Shaping a minibinder against pantothenate synthetase

The target is Campylobacter jejuni pantothenate synthetase: MEVITSIKEAKQTVKNWKSHNLSIGYVPTMGFLHDGHLSLVKNAKTQDKVIVSIFVNPMQFGPNEDFSSYPRDLERDIKMCQDNGVDMVFIPDAAQMYLKNFSTYVDMNTITDKLCGAKRLGHFRGVCTVLAKFFNILNPDIVYMGQKDAQQCVVVRHMVDDLNFDLKIQICPIIREEDGLAKSSRNVYLSEEERKASLAISQSIFLAEKLVQEGEKDTSKIIQAMKDILEKEKLIKIDYIELVDFNTMENIKNIADNVLGAVAAFVGKTRLIDNFLVQGLK

The starting binder has 64 residues: NELARRLNVFFYRFFEDLERRARAIEDPEERARALRRIRELRRRVAIFFLDNFGIKFPYHDPYE

Predicted starting complex, target first:
């Protein structure tokens, strides 16, 4: 495994691999790796070479966010990559990624305003800009992203299409606890009673996905089935249930070739999210 | 509040290690009890950071 901090050296290594017709799987990260990142690395091992980047991107931190306090443990992260068969860990510094007088940005409108709880436009501009740079440096064949952040997956995939990047975005499944609850840092605030009630969220997602796979196309029927599960729990207050086209994030009445089903709900005072994605329907 | 954020990260890694050790327990009932106790303690720590420093646990939120 190579640990590379130079853009020039990373480009040289990638050129060498491409000259031998080796495919590249790429997992972008901000470091401080955990099982979520390792799941993406596992999926990327279907390619000949696996790259993990570690870069705390200053451009995607807002003025009230603490960039300097973001956790960093490069020695641990490098060991985790080594133990999981990563071929390159790319660790550029901000001065290389953003030269003095850097003035070029990749921005996206419309899609970034979808789903409840949309973040500021500046966040996705920072994400798109840094990923566009990494795609040009690393020339990956497939980029691996987690389904849990469905909006970011849609934004990045749309950027890849709009800018004609010669790569694919592979969306990897949500990581779950043994009981099916989607992993989230917000789970820490659930009491034992609230934790039991929260399973209705994942159960509603599993039922909805099953209905779609079995051929149900009427989104209102699917939404009602999800509501029936969630409303049995007195601790749950539904924020939204939306079934959307994954490429546009627009609500749909009848499912055609794809659907993203997203739930946001309060369990007590804790807001949790979950989703399912079905593609390639006929 | 820099110290509070560093302690926050320290406790996050501490609980990752405890959870990893608990998941290695072979007896399913003992494993479930250990994991439940870890969740309760983690929740108490998370509430402590929120009540005393006004910050999330973990501060960086690795799963959003």
């Amino acid at each position: 495994m190579e640990v590379i901090t130079s853009i020039k050296e990373a480009k040289q290594t990638v050129k060498n691999w491409k000259s031998h017709n080796l495919s590249i799987g790429y997992v972008p990260t901000m470091g401080f790796l955990h099982d979520g990142h390792l799941s993406l690395v596992k999926n990327a091992k279907t390619q000949d070479k696996v790259i993990v980047s570690i870069f705390v991107n200053p451009m995607q931190f807002g003025p009230n966010e603490d960039f300097s306090s973001y956790p960093r443990d490069l020695e641990r992260d490098i060991k985790m990559c080594q133990d999981n068969g990563v071929d390159m860990v790319f660790i550029p510094d901000a001065a290389q990624m953003y030269l003095k007088n850097f003035s070029t940005y990749v921005d996206m409108n419309t899609i970034t305003d979808k789903l409840c709880g949309a973040k500021r436009l500046g966040h996705f501009r920072g994400v798109c800009t840094v990923l566009a740079k990494f795609f040009n440096i690393l020339n990956p064949d497939i980029v691996y992203m987690g389904q849990k952040d469905a909006q970011q997956c849609v934004v990045v995939r749309h950027m890849v299409d709009d800018l004609n990047f010669d790569l694919k975005i592979q969306i990897c499944p949500i990581i779950r606890e043994e009981d099916g609850l989607a992993k989230s840092s917000r789970n820490v605030y659930l009491s034992e009673e609230e934790r039991k009630a929260s399973l209705a969220i994942s159960q509603s997602i599993f039922l909805a996905e099953k209905l779609v796979q079995e051929g149900e196309k009427d989104t209102s029927k699917i939404i009602q089935a999800m509501k029936d599960i969630l409303e049995k729990e007195k601790l749950i207050k539904i924020d939204y249930i939306e079934l959307v086209d994954f490429n546009t994030m627009e609500n749909i009445k009848n499912i055609a070739d794809n659907v993203l089903g997203a739930v946001a709900a309060f369990v007590g005072k804790t807001r949790l999210i979950d989703n399912f994605l079905v593609q390639g329907l006929k | 509040n820099e110290l509070a954020r560093r302690l926050n990260v320290f406790f996050y890694r501490f609980f990752e290690d405890l959870e990893r050790r608990a998941r290695a327990i072979e007896d399913p009932e003992e494993r479930a009890r250990a994991l439940r106790r870890i969740r309760e303690l983690r929740r108490r720590v998370a509430i402590f950071f929120l009540d005393n420093f006004g910050i999330k646990f973990p501060y960086h939120d690795p799963y959003e």

The binder's first helix lies against target F32 and the charged D73 and R76. Its second helix covers target V188, Y189 and E192, and its closing loop runs past target H34 and S185. All structures here are modelled, so every binding effect is a prediction, not a measurement.

Each round mutates the best design so far, the baseline. Mutated positions are the binder's, and the residues they contact are the target's.

Round 1. Loop residue K56 only grazes Y189. Which way does K56E shift affinity?

Result: Downward; affinity likely drops. E56 forms a salt bridge with R186, but the binder shifts and its R36 and R39 lose E192. The new charge pair may not repay those losses.

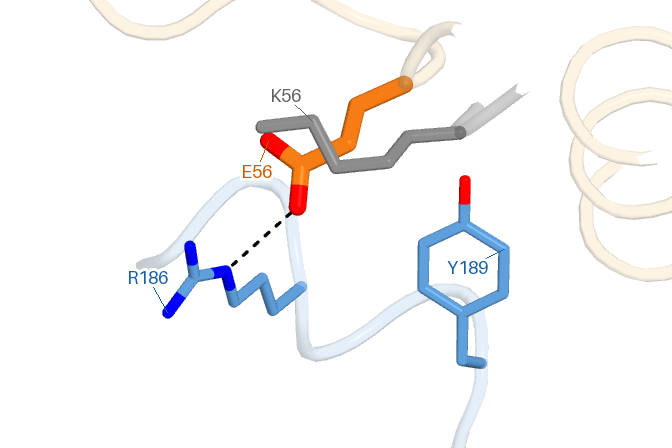
K56E near target R186 and Y189, with the old side chain gray, the new one orange and target residues blue. Each close-up shows one of several predicted models, with close polar atoms joined by dashes; the text follows the consensus of the predictions, so the two can differ.

Round 2. Loop residue P58 rests on S185. Is P58G a favourable change?

Result: Yes, predicted to be highly favourable, and it becomes the baseline. G58 itself just brushes F32 and P71, but the binder resettles, with its I55 against S69 and its Y59 against F32 and H34. Trading rigid proline for flexible glycine probably lets these neighbours reach the surface.

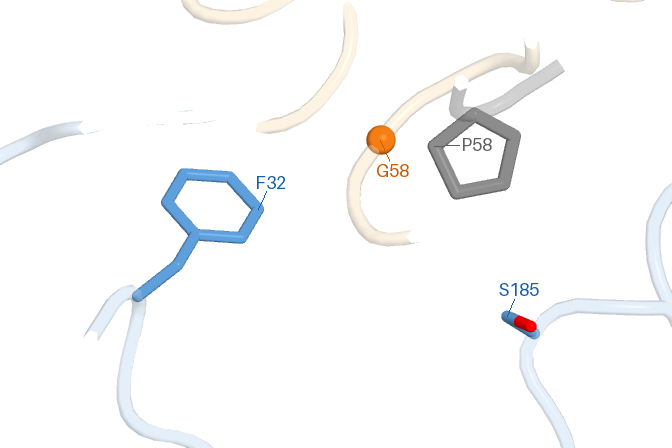
P58G with target F32 and S185.

Round 3. E16 pairs with R76, and R39 with E192. H60 leans on Y70, while P62 contacts M30 and bonds to R120 through its backbone. How would E16Y+R39W+H60M+P62Y change engagement?

Result: It greatly weakens predicted engagement. The pose moves, Y16 and W39 find no stable partner, and Y62 hardly reaches D149, although M60 contacts F61 and Y70. Losing the salt bridges plausibly contributes, but no mutation is isolated.

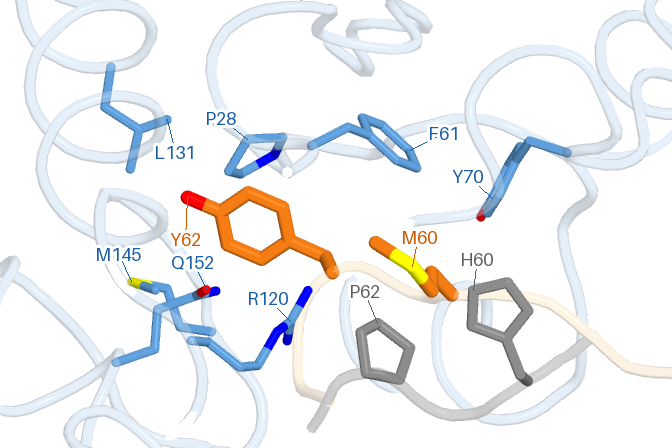
P62Y and H60M among target F61, Y70 and R120, with the old binder overlaid on the new pose.

Round 4. Consider H60 alone, lying against Y70. What does H60A do to recognition of the target?

Result: Predicted recognition suffers badly. A60 only skims S185. Binder Y59 takes up Y70, but binder R13 leaves F32 and I55 leaves S69. A methyl group seems too small to brace the loop as the ring does.

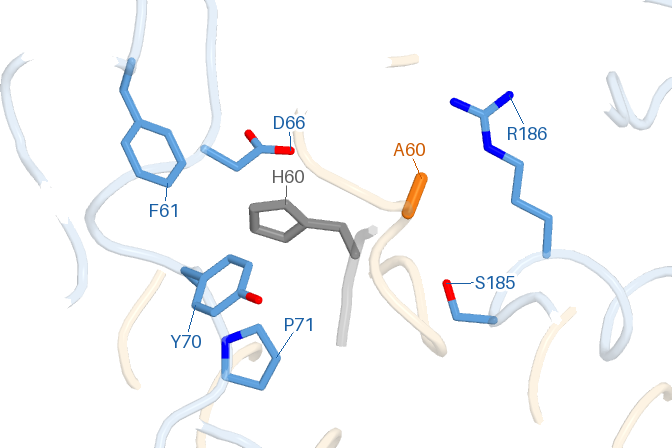
H60A near target Y70, P71 and S185.

Round 5. L50, in the second helix, lightly touches Y189. Does L50F move affinity up or down?

Result: Downward; affinity likely drops sharply. F50 makes no lasting contact, and binder V9, R13 and I55 lose P71, F32 and S69 respectively. The larger ring may disturb the binder's own packing.

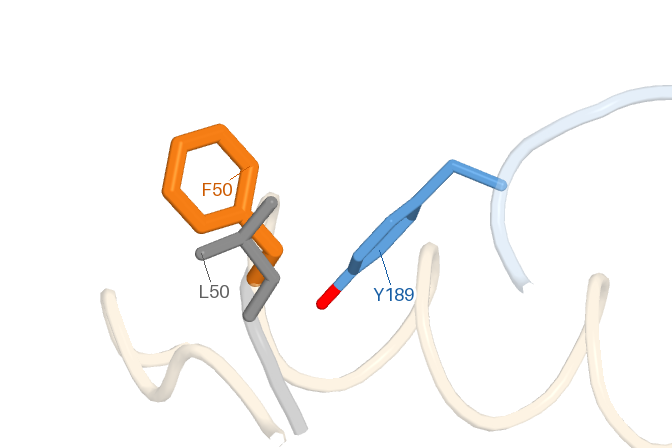
L50F beside target Y189.

Round 6. In the second helix, R36 contacts E192, R43 hydrogen-bonds to the Y189 backbone, and A46 sits on V188 and Y189. Loop Y59 covers F32, H34 and S185. Would R36H+R43V+A46L+Y59L be favourable?

Result: No, predicted to be very unfavourable, with no reliable placement of the binder. Valine cannot supply arginine's hydrogen bond, and leucine may crowd position 46, though either explanation is a guess.

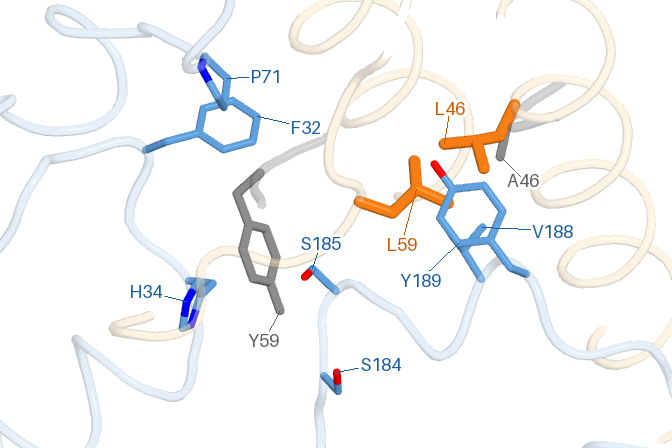
Y59L and A46L overlaid on the earlier pose, near target F32, H34, V188 and Y189.

Round 7. R13 lies on F32 and pairs with D73, R39 pairs with E192, and both R43 and the F57 backbone hydrogen-bond to Y189. What happens to engagement with R13F+R39Q+R43E+F57G?

Result: It is expected to weaken severely, and the model finds no convincing complex. Removing these arginines strips charge pairing and hydrogen bonding from both helices, which could be the cause.

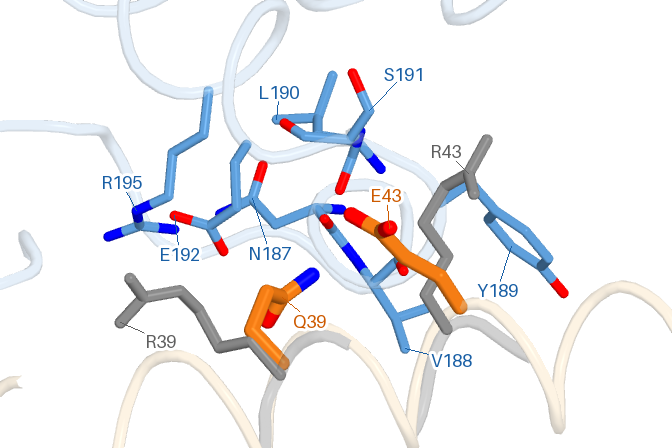
R43E and R39Q overlaid on the earlier pose, near target Y189, E192 and R195.

Round 8. R13 and R39 still pair with D73 and E192, while I55 rests on S69 and K56 grazes Y189. How does R13W+R39E+I55M+K56R affect recognition?

Result: Modelled recognition suffers greatly. W13 keeps F32 but has only a hydrogen bond to D73. E39 loses steady contact, M55 loosens, R56 approaches the similarly charged R186, and binder E16 loses R76. Poorer charge matching is a reasonable suspect.

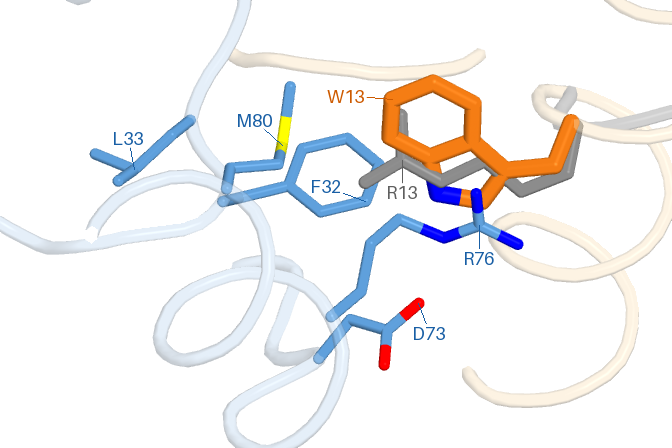
R13W with target F32, D73 and R76.

Round 9. Loop residue Y63 lies against D149 and Q152. In which direction does Y63H push affinity?

Result: Neither direction; affinity is likely about the same, and the baseline stays. H63 hydrogen-bonds to both residues, while binder D61 comes near the equally negative D149. The effects may cancel, or this position may contribute little.

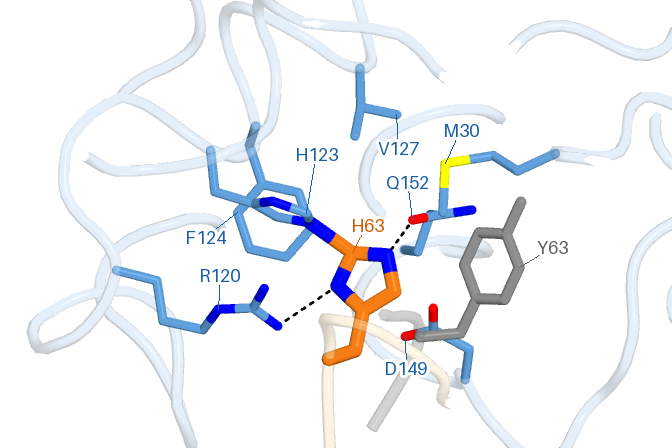
Y63H with target D149 and Q152.

Round 10. The terminal E64 forms salt bridges with K148 and R186 and a hydrogen bond with S184. Is E64L favourable?

Result: No, strongly unfavourable in the prediction. L64 moves onto P28 and L131, the pose shifts, and binder Y59 loses F32. Hydrophobic contact elsewhere apparently cannot replace an acid held between positive charges.

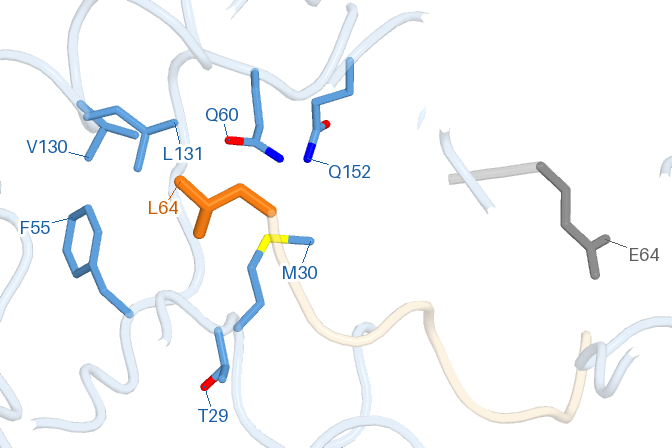
E64L near target M30, Q60 and L131, with the old binder overlaid on the new pose.

Round 11. R42 contacts V188, the F57 backbone bonds to Y189, Y59 covers F32, H34 and S185, and Y63 meets D149 and Q152. How would R42E+F57Y+Y59P+Y63A alter engagement?

Result: It strengthens predicted engagement, and all four mutations enter the baseline. E42 keeps V188, and Y57 adds packing there. P59 retains F32 and H34 and bonds to S185 through its backbone, while A63 makes only glancing contacts. Binder R23 and R36 gain salt bridges to E177 and E192, as R39 loses its own. Proline may stiffen a useful loop shape, but the credit belongs to the set.

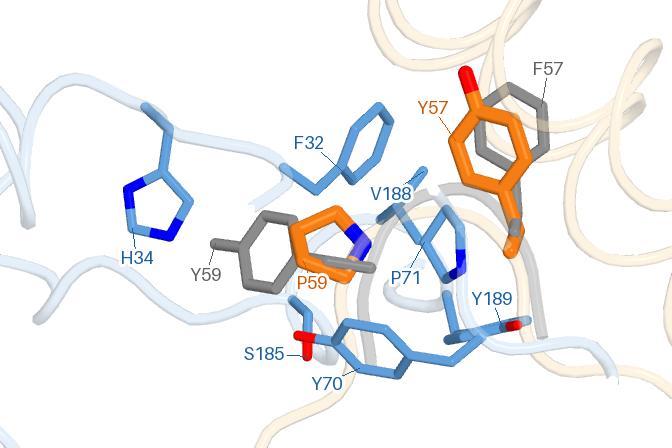
Y59P and F57Y with target F32, H34, V188 and Y189.

Round 12. Y57 now rests on V188, with its backbone bonded to Y189. What is the effect of Y57L on recognition?

Result: Recognition is predicted to suffer heavily. The backbone bond survives, but the V188 contact goes, and binder V9 and R13 leave F32. Leucine may lack the ring's reach and breadth.

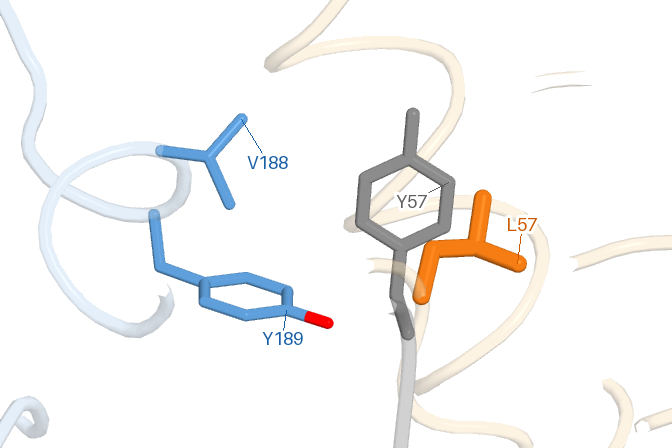
Y57L beside target V188 and Y189.

Round 13. E42, R43 and A46 all lie on V188, the latter two also on Y189, and E64 pairs with K148. Where does E42K+R43A+A46K+E64A take affinity?

Result: Downward; affinity likely falls steeply, and no dependable pose emerges. Losing the E64 charge fits round 10, though remodelling the second helix's contact face could matter as much.

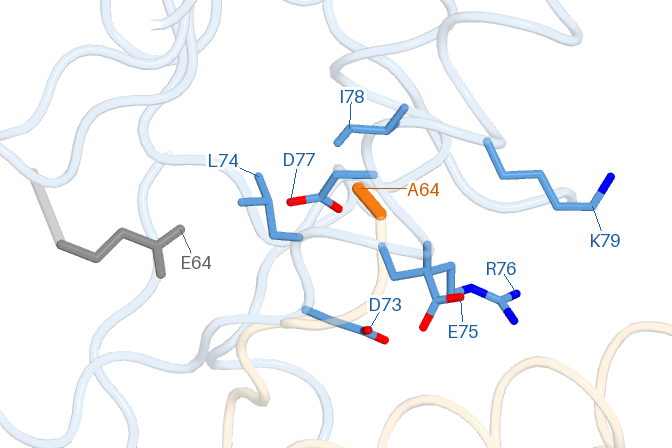
E64A overlaid on the earlier pose, with target D73, R76 and D77 drawn.

Round 14. E19 sits near the like-charged E177, and R43 grips Y189. K56 skims D66, R186 and Y189, and G58 brushes F32 and P71. Is E19N+R43E+K56R+G58F a change for the better?

Result: No, computed to be far worse, with the binder's position uncertain. Any relief of repulsion at position 19 may be outweighed by losing R43 or the glycine's freedom.

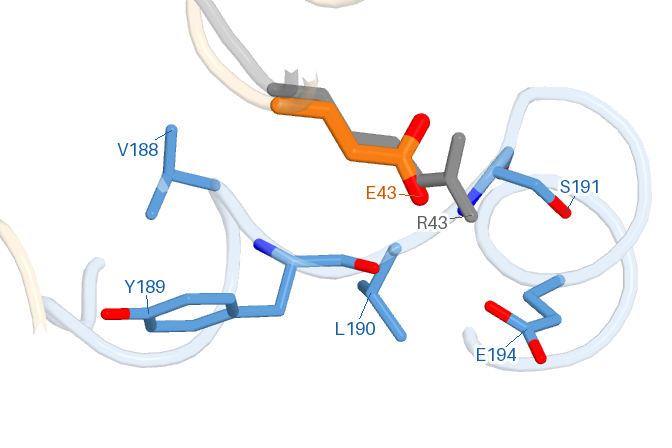
R43E overlaid on the earlier pose, near target V188, Y189 and S191.

Round 15. K56, G58 and A63 touch the target only lightly, whereas E64 holds K148 and S184. What does K56P+G58R+A63Y+E64F do to engagement?

Result: It weakens modelled engagement. R58 meets S185, Y63 settles against H34 and L40, and F64 against P28, V130 and L131, while P56 stays marginal. The binder shifts, and its V9 and R13 lose F32. The tail's new packing may come at the first helix's expense.

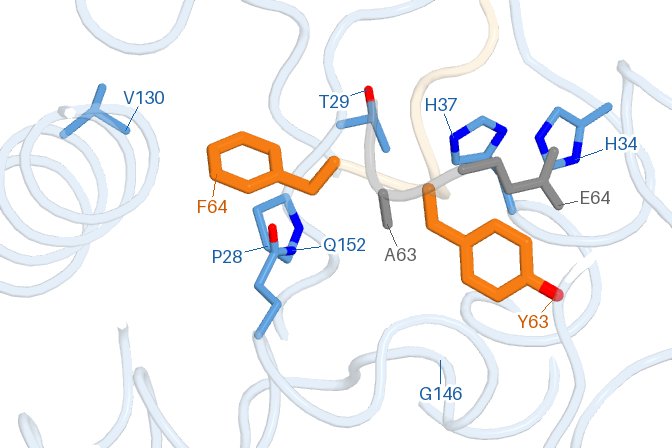
E64F and A63Y among target P28, H34 and V130, with the old binder overlaid on the new pose.

Round 16. E19 and R39 lie near the like charges of E177 and R195, E42 contacts V188, and L50 grazes Y189. How does recognition fare with E19K+R39M+E42K+L50M?

Result: Predicted recognition suffers greatly, and no trustworthy pose appears. Removing like-charge pairs might seem helpful, so the contacts do not explain this outcome.

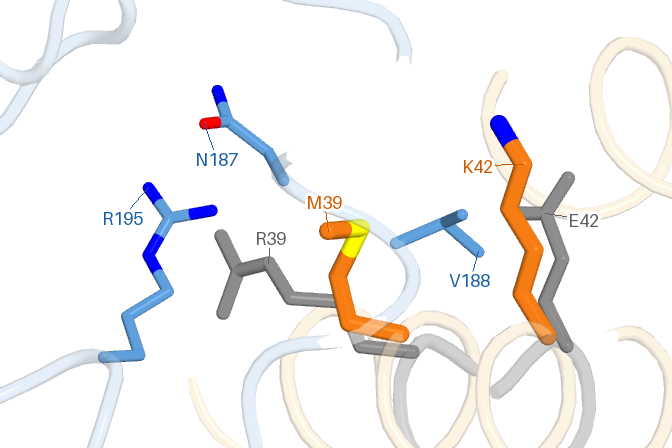
E42K and R39M overlaid on the earlier pose, near target V188 and R195.

Round 17. Y57 still packs against V188 and bonds to Y189. Which way does Y57I shift affinity?

Result: Downward; affinity likely drops a long way. Like leucine, isoleucine keeps the backbone bond but loses V188, and binder R13 again leaves F32. Together, the two variants suggest that this position prefers an aromatic ring.

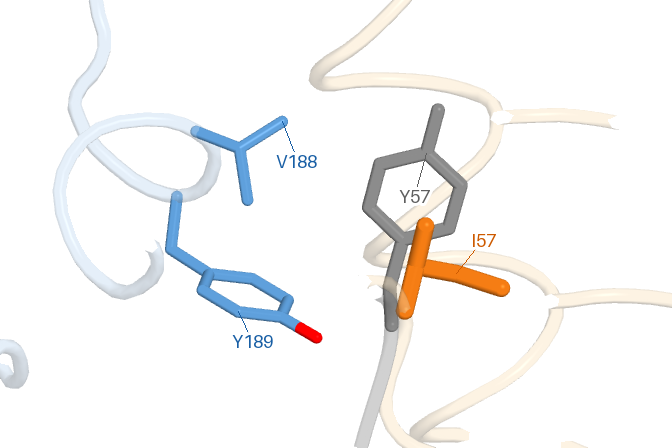
Y57I beside target V188 and Y189.

The best design comes from round 11, carries R42E+F57Y+P58G+Y59P+Y63A, and is predicted to bind far better than the start: NELARRLNVFFYRFFEDLERRARAIEDPEERARALRRIRELERRVAIFFLDNFGIKYGPHDPAE

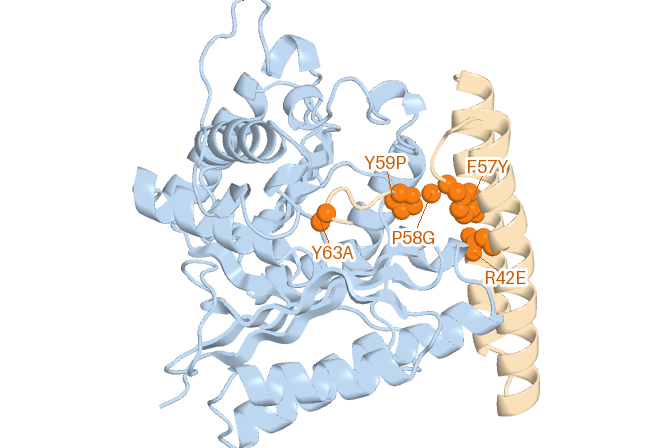
The final complex, with the target pale blue, the binder pale orange and side chains that differ from the start as orange spheres.

So what does this target want? In the binder's loop, the predictions favour an aromatic ring at 57 against target V188, glycine at 58, histidine at 60 against target Y70, and an acid at 64 beside target K148. Proline suits 59 as part of the winning set, and 63 tolerates smaller side chains.

The favoured first helix places V9, Y12 and R13 on target F32, with R13, E16 and R23 meeting opposite charges. The second keeps R43 and a small A46 against target V188 and Y189, and R36 against target E192. These helix preferences are less certain, since none was tested alone.

The predictions disfavour aliphatic replacements at 57, alanine at 60, phenylalanine at 50, glutamate at 56 and a hydrophobic residue at 64. They also warn against prizing a new contact that costs the binder its hold on target F32.